Target, a bacterial glutamine--fructose-6-phosphate aminotransferase (possibly a single domain): MEEFLGKRRDEIREAAEFLREANFLYFISRGPSMAAAQQAALTWMEGVHMPTAAMPGASFRHGPYELLRPGFHAICYAPDSQAGFLVEKMTEEMAGFGARVVIFSGRRVKSDNGLFVIELEPGDDYLLPLTAAVPQELLLAQMAKDRGWTAGVFERGSKVTRHQ

Starting design, a minibinder of 86 residues: MPEEEDEDDFLRRLEEIVKKLKKFLKKFRKKPGKNIEESIIKLYKKLKKKFPNPEDRKLIKRFALIAYGALDNNPKALQELIEELR

In silico complex, binder last:
Amino acid sequence: MEEFLGKRRDEIREAAEFLREANFLYFISRGPSMAAAQQAALTWMEGVHMPTAAMPGASFRHGPYELLRPGFHAICYAPDSQAGFLVEKMTEEMAGFGARVVIFSGRRVKSDNGLFVIELEPGDDYLLPLTAAVPQELLLAQMAKDRGWTAGVFERGSKVTRHQ
Amino acid sequence: MPEEEDEDDFLRRLEEIVKKLKKFLKKFRKKPGKNIEESIIKLYKKLKKKFPNPEDRKLIKRFALIAYGALDNNPKALQELIEELR
């Protein structure tokens, strides 16, 4: 993880550029990794000021799958497990329909035109959401900065959530 | 490059916070039957003491919510408990 962060800052900048045109961002995973997707969707709304949705992969296949076309953007999470394999296969299909997908992967996944892979330390369903949390914060900060927001500062959001 | 040094320090703090939460998840999964809310709040308080920077405290809360949710719990329930702690 330290090696990823120290050497891969350019990778995070490239992933942010890969998603630069996103007007809506889906966060999709399966199983326990949905915890990262759900928190990311909230923090992207707060910090990048863009609409988002978090959705389980099975639910996405049953309706929202029809949204796949050029201009669709997503962030996905693939632990080193059967759930991660299913996410990997789904992201390949999404890219085939012209989507741009960034995948935080605890398994080896092959990049292609529509699939930007951020390879992480291998981790199971329960550990990957925390392993992904660090590069996810970096991606959040870069995307916020690229769009003219102050990265890492959520003062208004913090004060509002203090009473919830 | 001062900006990169600041980012390196930030990244080191994030990595340490995440490492402690991963260790918590591993231990808790081995000993089911403990009250997860009490256990994770205890860790949250310990992390807040170790990392007093307000920005780190926001991240500790967010990452604790991820850990709690990964164990198939509703993160809103933990968020409410944390907000009561002040």

The site was mostly helical and centred on the target's Tyr126 to Leu138, a largely nonpolar stretch bordered by Arg9, Asp124 and Glu137. The binder lay against it with helices 1 and 3. Nothing was tested in the laboratory; all structures and binding effects are a model's predictions. Each round was compared with the reference, the best design up to that point.

## Round 1: Leu25Arg

Leu25, in binder helix 1, rested on the target's Leu127 and Leu130. With arginine there, the design was far less likely to bind, by the model. No reliable binding pose emerged, probably because a long, charged side chain is costly to bury against leucines.

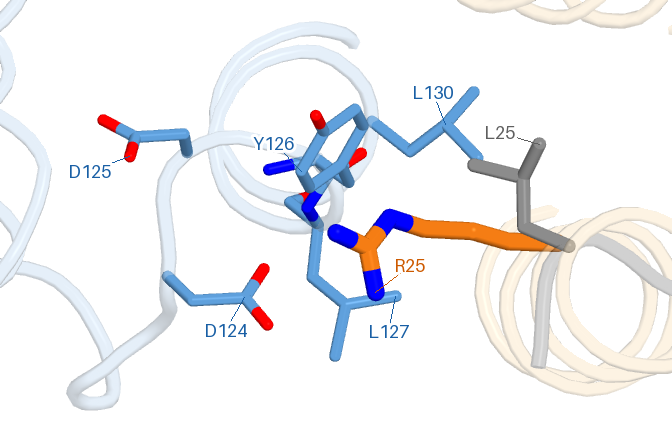
Leu25Arg laid onto the earlier pose near the target's Tyr126, Leu127 and Leu130, with the old side chain gray, the new one orange and target residues blue. Only one of the repeated predictions is pictured each time, with dashes for its possible hydrogen bonds; a bond that most other predictions lack is treated as absent in the text.

## Round 2: Leu25Met + Arg29Val

This round paired another replacement of Leu25 with one a turn along helix 1, where Arg29 formed a salt bridge with the target's Asp124 and leaned on Tyr126. The pair came out behind in the prediction. Met25 kept both leucine contacts and reached Tyr126, while Val29 still touched Tyr126 but could not pair with Asp124. The lost salt bridge is a plausible cause, though neither replacement was tried alone.

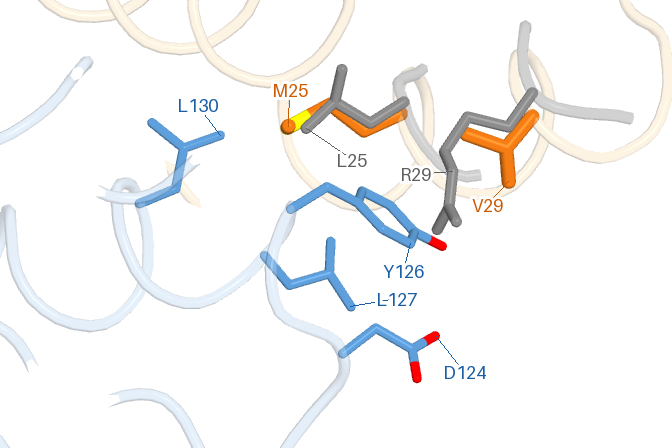
Leu25Met + Arg29Val beside the target's Asp124, Tyr126, Leu127 and Leu130.

## Round 3: Ile66Met

In binder helix 3, Ile66 sat against the target's Gln39, Pro129 and Leu130. Methionine was predicted to be harmless, though no improvement. It gave up Leu130 and reached Ala35 and Ala36, and the binder's Leu25 picked up Tyr126. A flexible nonpolar chain of similar volume apparently traded one set of contacts for a comparable one.

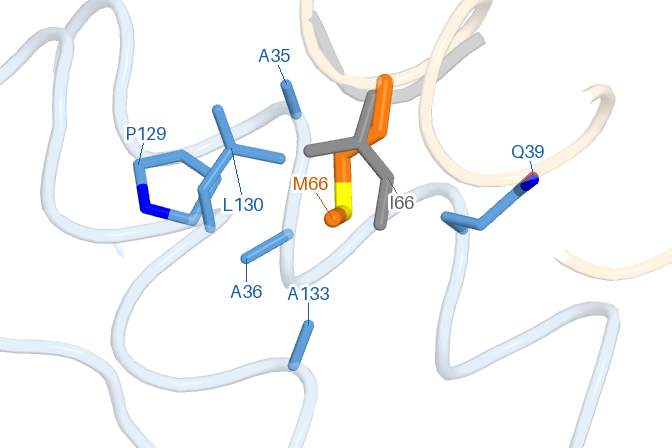
Ile66Met among the target's Ala35, Ala36, Gln39, Pro129 and Leu130.

## Round 4: Glu7Asp + Ile66Trp

Glu7, early in helix 1, made a salt bridge with the target's Arg9, and Ile66 again started from Gln39, Pro129 and Leu130. Together the replacements were predicted to be very harmful. The shorter Asp7 held no steady contact, and Trp66 lay on Ala35, Pro129 and Leu130 in a shifted pose. The binder's Lys22 lost its hydrogen bond to Thr131, and its Leu59 and Phe63 left Glu137. Tryptophan's bulk may have displaced the binder, but this round could not separate the two effects.

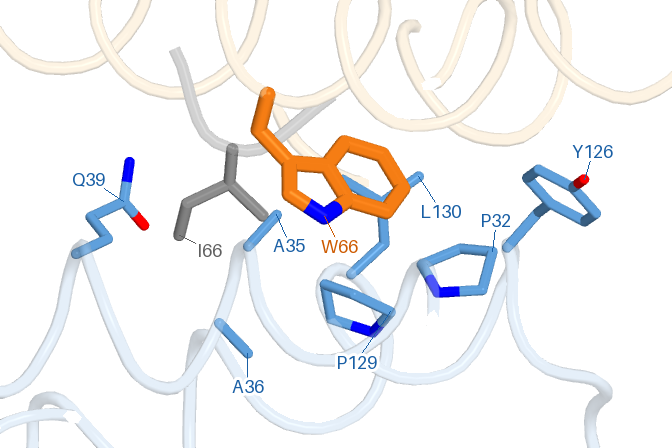
Ile66Trp, from the double replacement, near the target's Ala35, Gln39, Pro129 and Leu130.

## Round 5: Leu14Gly + Phe63Asn

Leu14 in helix 1 touched the target's Val134, and Phe63 in helix 3 covered Ala133 and Glu137. This variant fell far behind in the prediction. The model could not place it on the target with confidence. Both replacements removed nonpolar surface, and glycine also tends to destabilize helices, so either could have contributed.

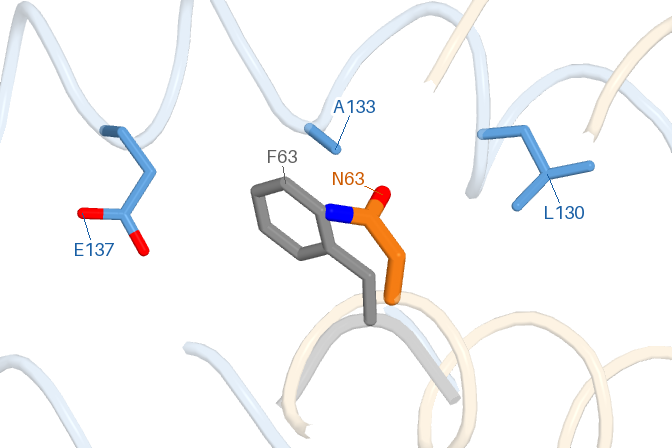
Phe63Asn, from the double replacement, facing the target's Leu130, Ala133 and Glu137.

## Round 6: Ile66Trp

Here tryptophan alone replaced the isoleucine that met the target's Gln39, Pro129 and Leu130. By the model, binding became far less likely. Trp66 contacted Ala35, Gln39 and Pro129, and the pose moved again. The binder's Lys26 gained a salt bridge to Glu121 and Phe63 reached Leu130, but the Glu7–Arg9, Lys22–Thr131 and Leu59–Glu137 contacts were lost. Tryptophan was thus sufficient for a large predicted loss, probably because this space takes isoleucine or methionine but not a broad, rigid ring.

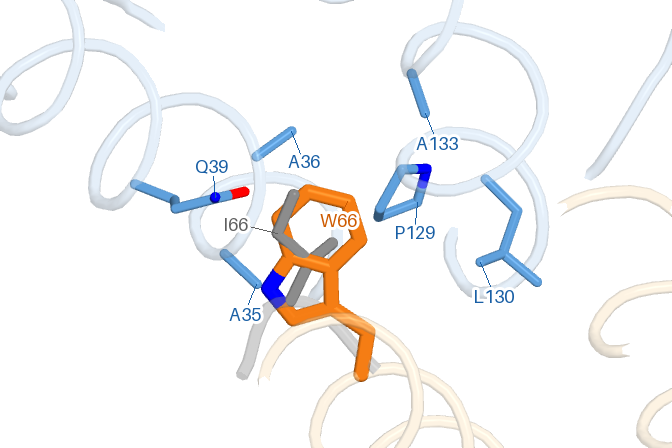
Ile66Trp with the target's Ala35, Ala36, Gln39, Pro129 and Leu130.

## Round 7: Leu71Lys

Leu71, in helix 3, only grazed the target's Tyr126. Lysine proved very harmful in the prediction. It also just brushed Tyr126, while the binder's Leu25 gained that residue, Arg29 lost it, and Lys22 lost Leu127. These small shifts hardly explain so large a drop; the leucine may have supported the binder's own fold.

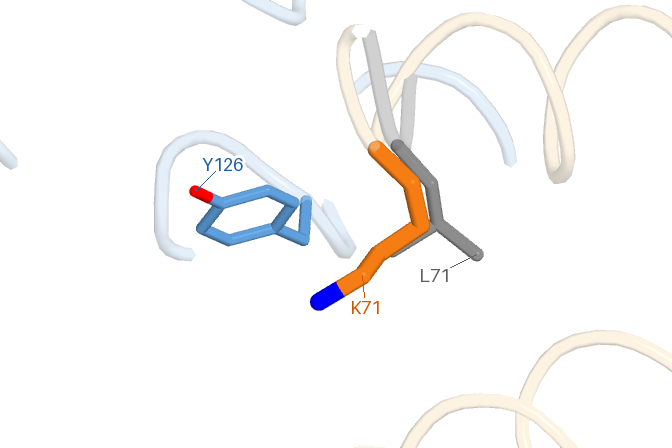
Leu71Lys next to the target's Tyr126.

## Round 8: Glu7Ile

Isoleucine replaced the helix 1 glutamate that paired with the target's Arg9. The change was predicted to be helpful, and this design became the reference. Ile7 lay against Arg9, and the binder's Leu71 settled onto Tyr126. An exposed salt bridge is often worth little, and arginine's hydrocarbon stem may have offered a useful nonpolar surface instead.

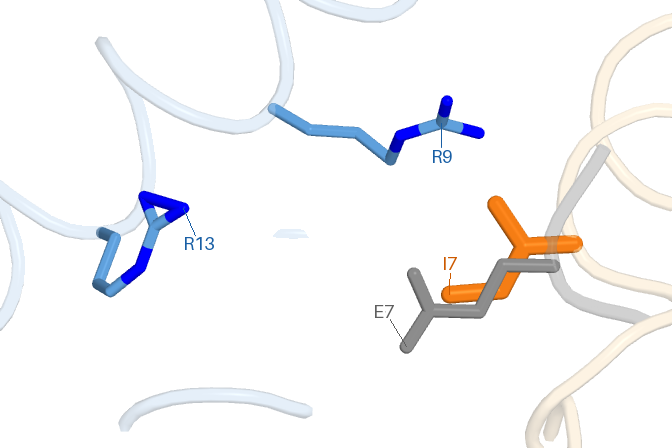
Glu7Ile near the target's Arg9 and Arg13.

## Round 9: Leu25Val

With Ile7 carried forward, valine replaced the leucine resting on the target's Leu127 and Leu130. The variant came out ahead in the prediction and took over as the reference. Val25 touched Tyr126 as well as both leucines, although the binder's Leu14 lost Glu137, Val18 lost Val134 and Leu71 lost Tyr126. A compact nonpolar group may fit this patch better. Reaching Tyr126 is an incomplete explanation, since Met25 had done that too.

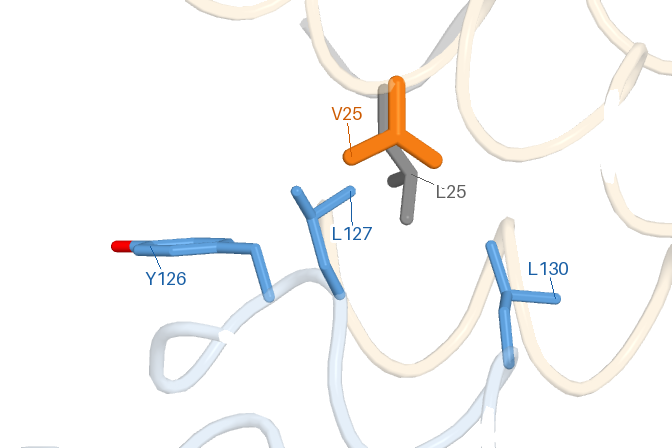
Leu25Val against the target's Tyr126, Leu127 and Leu130.

## Round 10: Ile7Glu

Ile7, which in the current reference lay on the target's Phe154, was returned to glutamate. The prediction was essentially unchanged, so isoleucine stayed. Glu7 only skimmed Arg9 and Leu138, without its earlier salt bridge. This tempered round 8: isoleucine's advantage apparently depended on the rest of the design, or was less secure than it first looked.

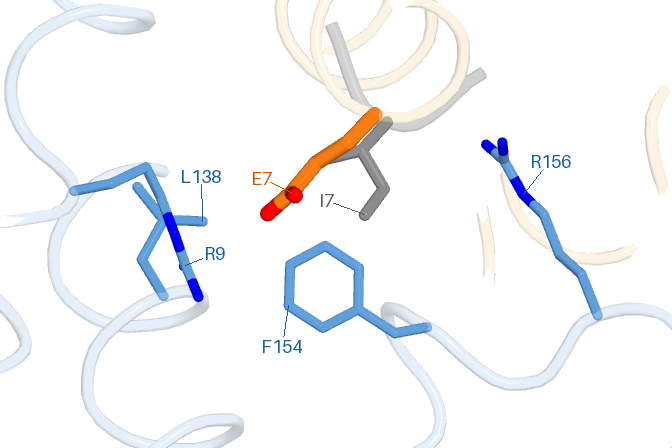
Ile7Glu with the target's Arg9, Leu138, Phe154 and Arg156.

## Round 11: Phe10Thr

Phe10, in helix 1, contacted the target's Val153. Threonine was predicted to be harmless but brought no gain, and was not kept. It touched Val153 and Phe154, while the binder's Arg62 reached Gln39. This edge of the interface seemed not to need an aromatic ring.

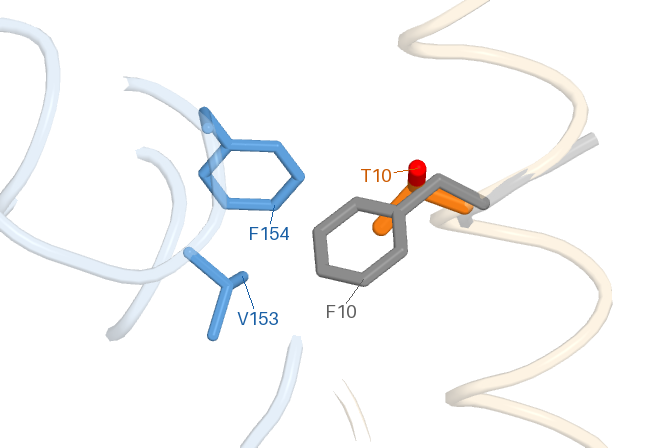
Phe10Thr beside the target's Val153 and Phe154.

## Round 12: Glu37Val + Glu55Lys

Glu37, in helix 2, had no lasting contact with the target, and Glu55, in helix 3, was only marginally in touch with Gly152, Val153 and Glu155. The model judged the double variant more likely to bind, making it the new reference. Neither new residue held a steady target contact, so direct interactions did not explain the gain. Removing negative charge near the target's Glu155 might have helped, but neither replacement can be credited separately.

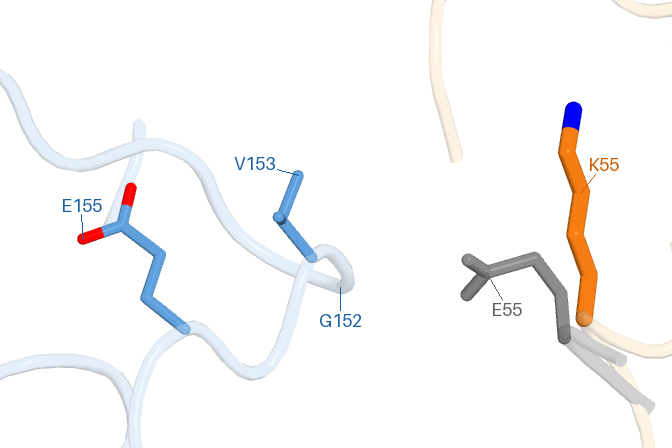
Glu55Lys, from the double replacement, near the target's Gly152, Val153 and Glu155.

## Round 13: Glu3Asp

Glu3 sat in the binder's opening loop, with no stable target contact. Aspartate left the prediction level, and the reference stood. It made no steady contact either, and the charge was the same, so the target presumably saw little difference.

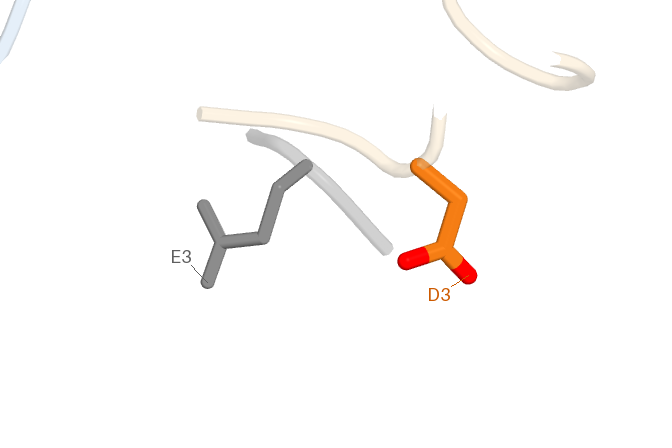
Glu3Asp, with no target residue close enough to be drawn.

## Round 14: Glu15Leu

Glu15, in helix 1, leaned on the target's Val134. Leucine was predicted to be harmful. It kept Val134 and added Met1 and Glu2, but the binder's Phe63 lost its own contact with Val134. The added contacts at the rim may have come at the expense of more central packing.

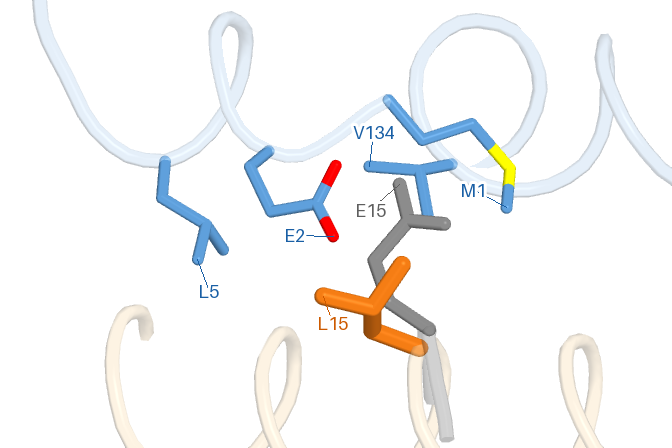
Glu15Leu among the target's Met1, Glu2, Leu5 and Val134.

## Round 15: Leu14Gly

Glycine alone now replaced Leu14, which rested on the target's Val134. The variant came out about even in the prediction and was not adopted. Gly14 made only faint contact with Val134, and Val25 lost Tyr126, but the binder's Phe10 reached Glu137 and Leu138, perhaps compensating. This pointed to Phe63Asn as the likelier cause of the loss in round 5, although the reference had since changed.

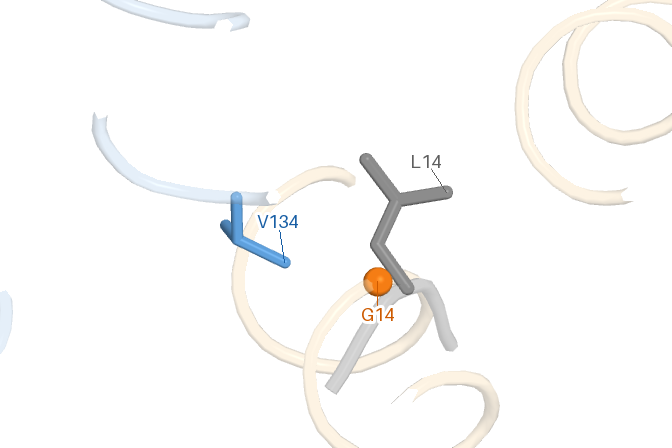
Leu14Gly opposite the target's Val134.

## The resulting design

The best design came from round 12 and carried Glu7Ile + Leu25Val + Glu37Val + Glu55Lys. It came out far ahead of the start in the prediction, with a confidently modelled interface.

Final sequence: MPEEEDIDDFLRRLEEIVKKLKKFVKKFRKKPGKNIVESIIKLYKKLKKKFPNPKDRKLIKRFALIAYGALDNNPKALQELIEELR

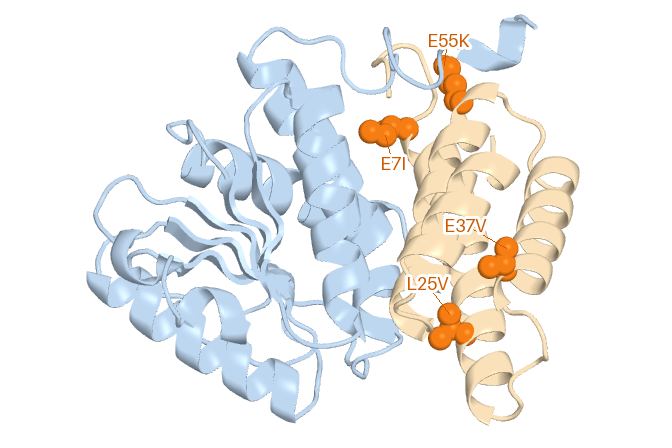
The final complex, with the target pale blue, the binder pale orange and side chains that differ from the start shown as orange spheres.

## What the target wants

The predictions favored nonpolar cover over the target's Tyr126, Leu127, Pro129, Leu130, Ala133 and Val134, supplied by the binder's Val18, Leu21, Val25, Phe63, Ile66, Ala67 and Ala70. Position 25 did best with compact valine, and position 66 accepted isoleucine or methionine. Phe63 and Leu71 looked worth preserving, the former on indirect evidence.

Around this centre, the final model paired the binder's Asp8 with the target's Arg9, Lys22 with Glu121 and Thr131, Arg29 with Asp124, Lys58 with Glu46, and Arg62 with Glu137. Basic side chains thus appeared to suit the acidic rim, though none of these pairs was probed alone. Positions 3, 7, 10 and 14 tolerated change.

The predictions argued against arginine at 25, tryptophan at 66, lysine at 71 and leucine at 15, and against the combinations Leu25Met + Arg29Val and Leu14Gly + Phe63Asn.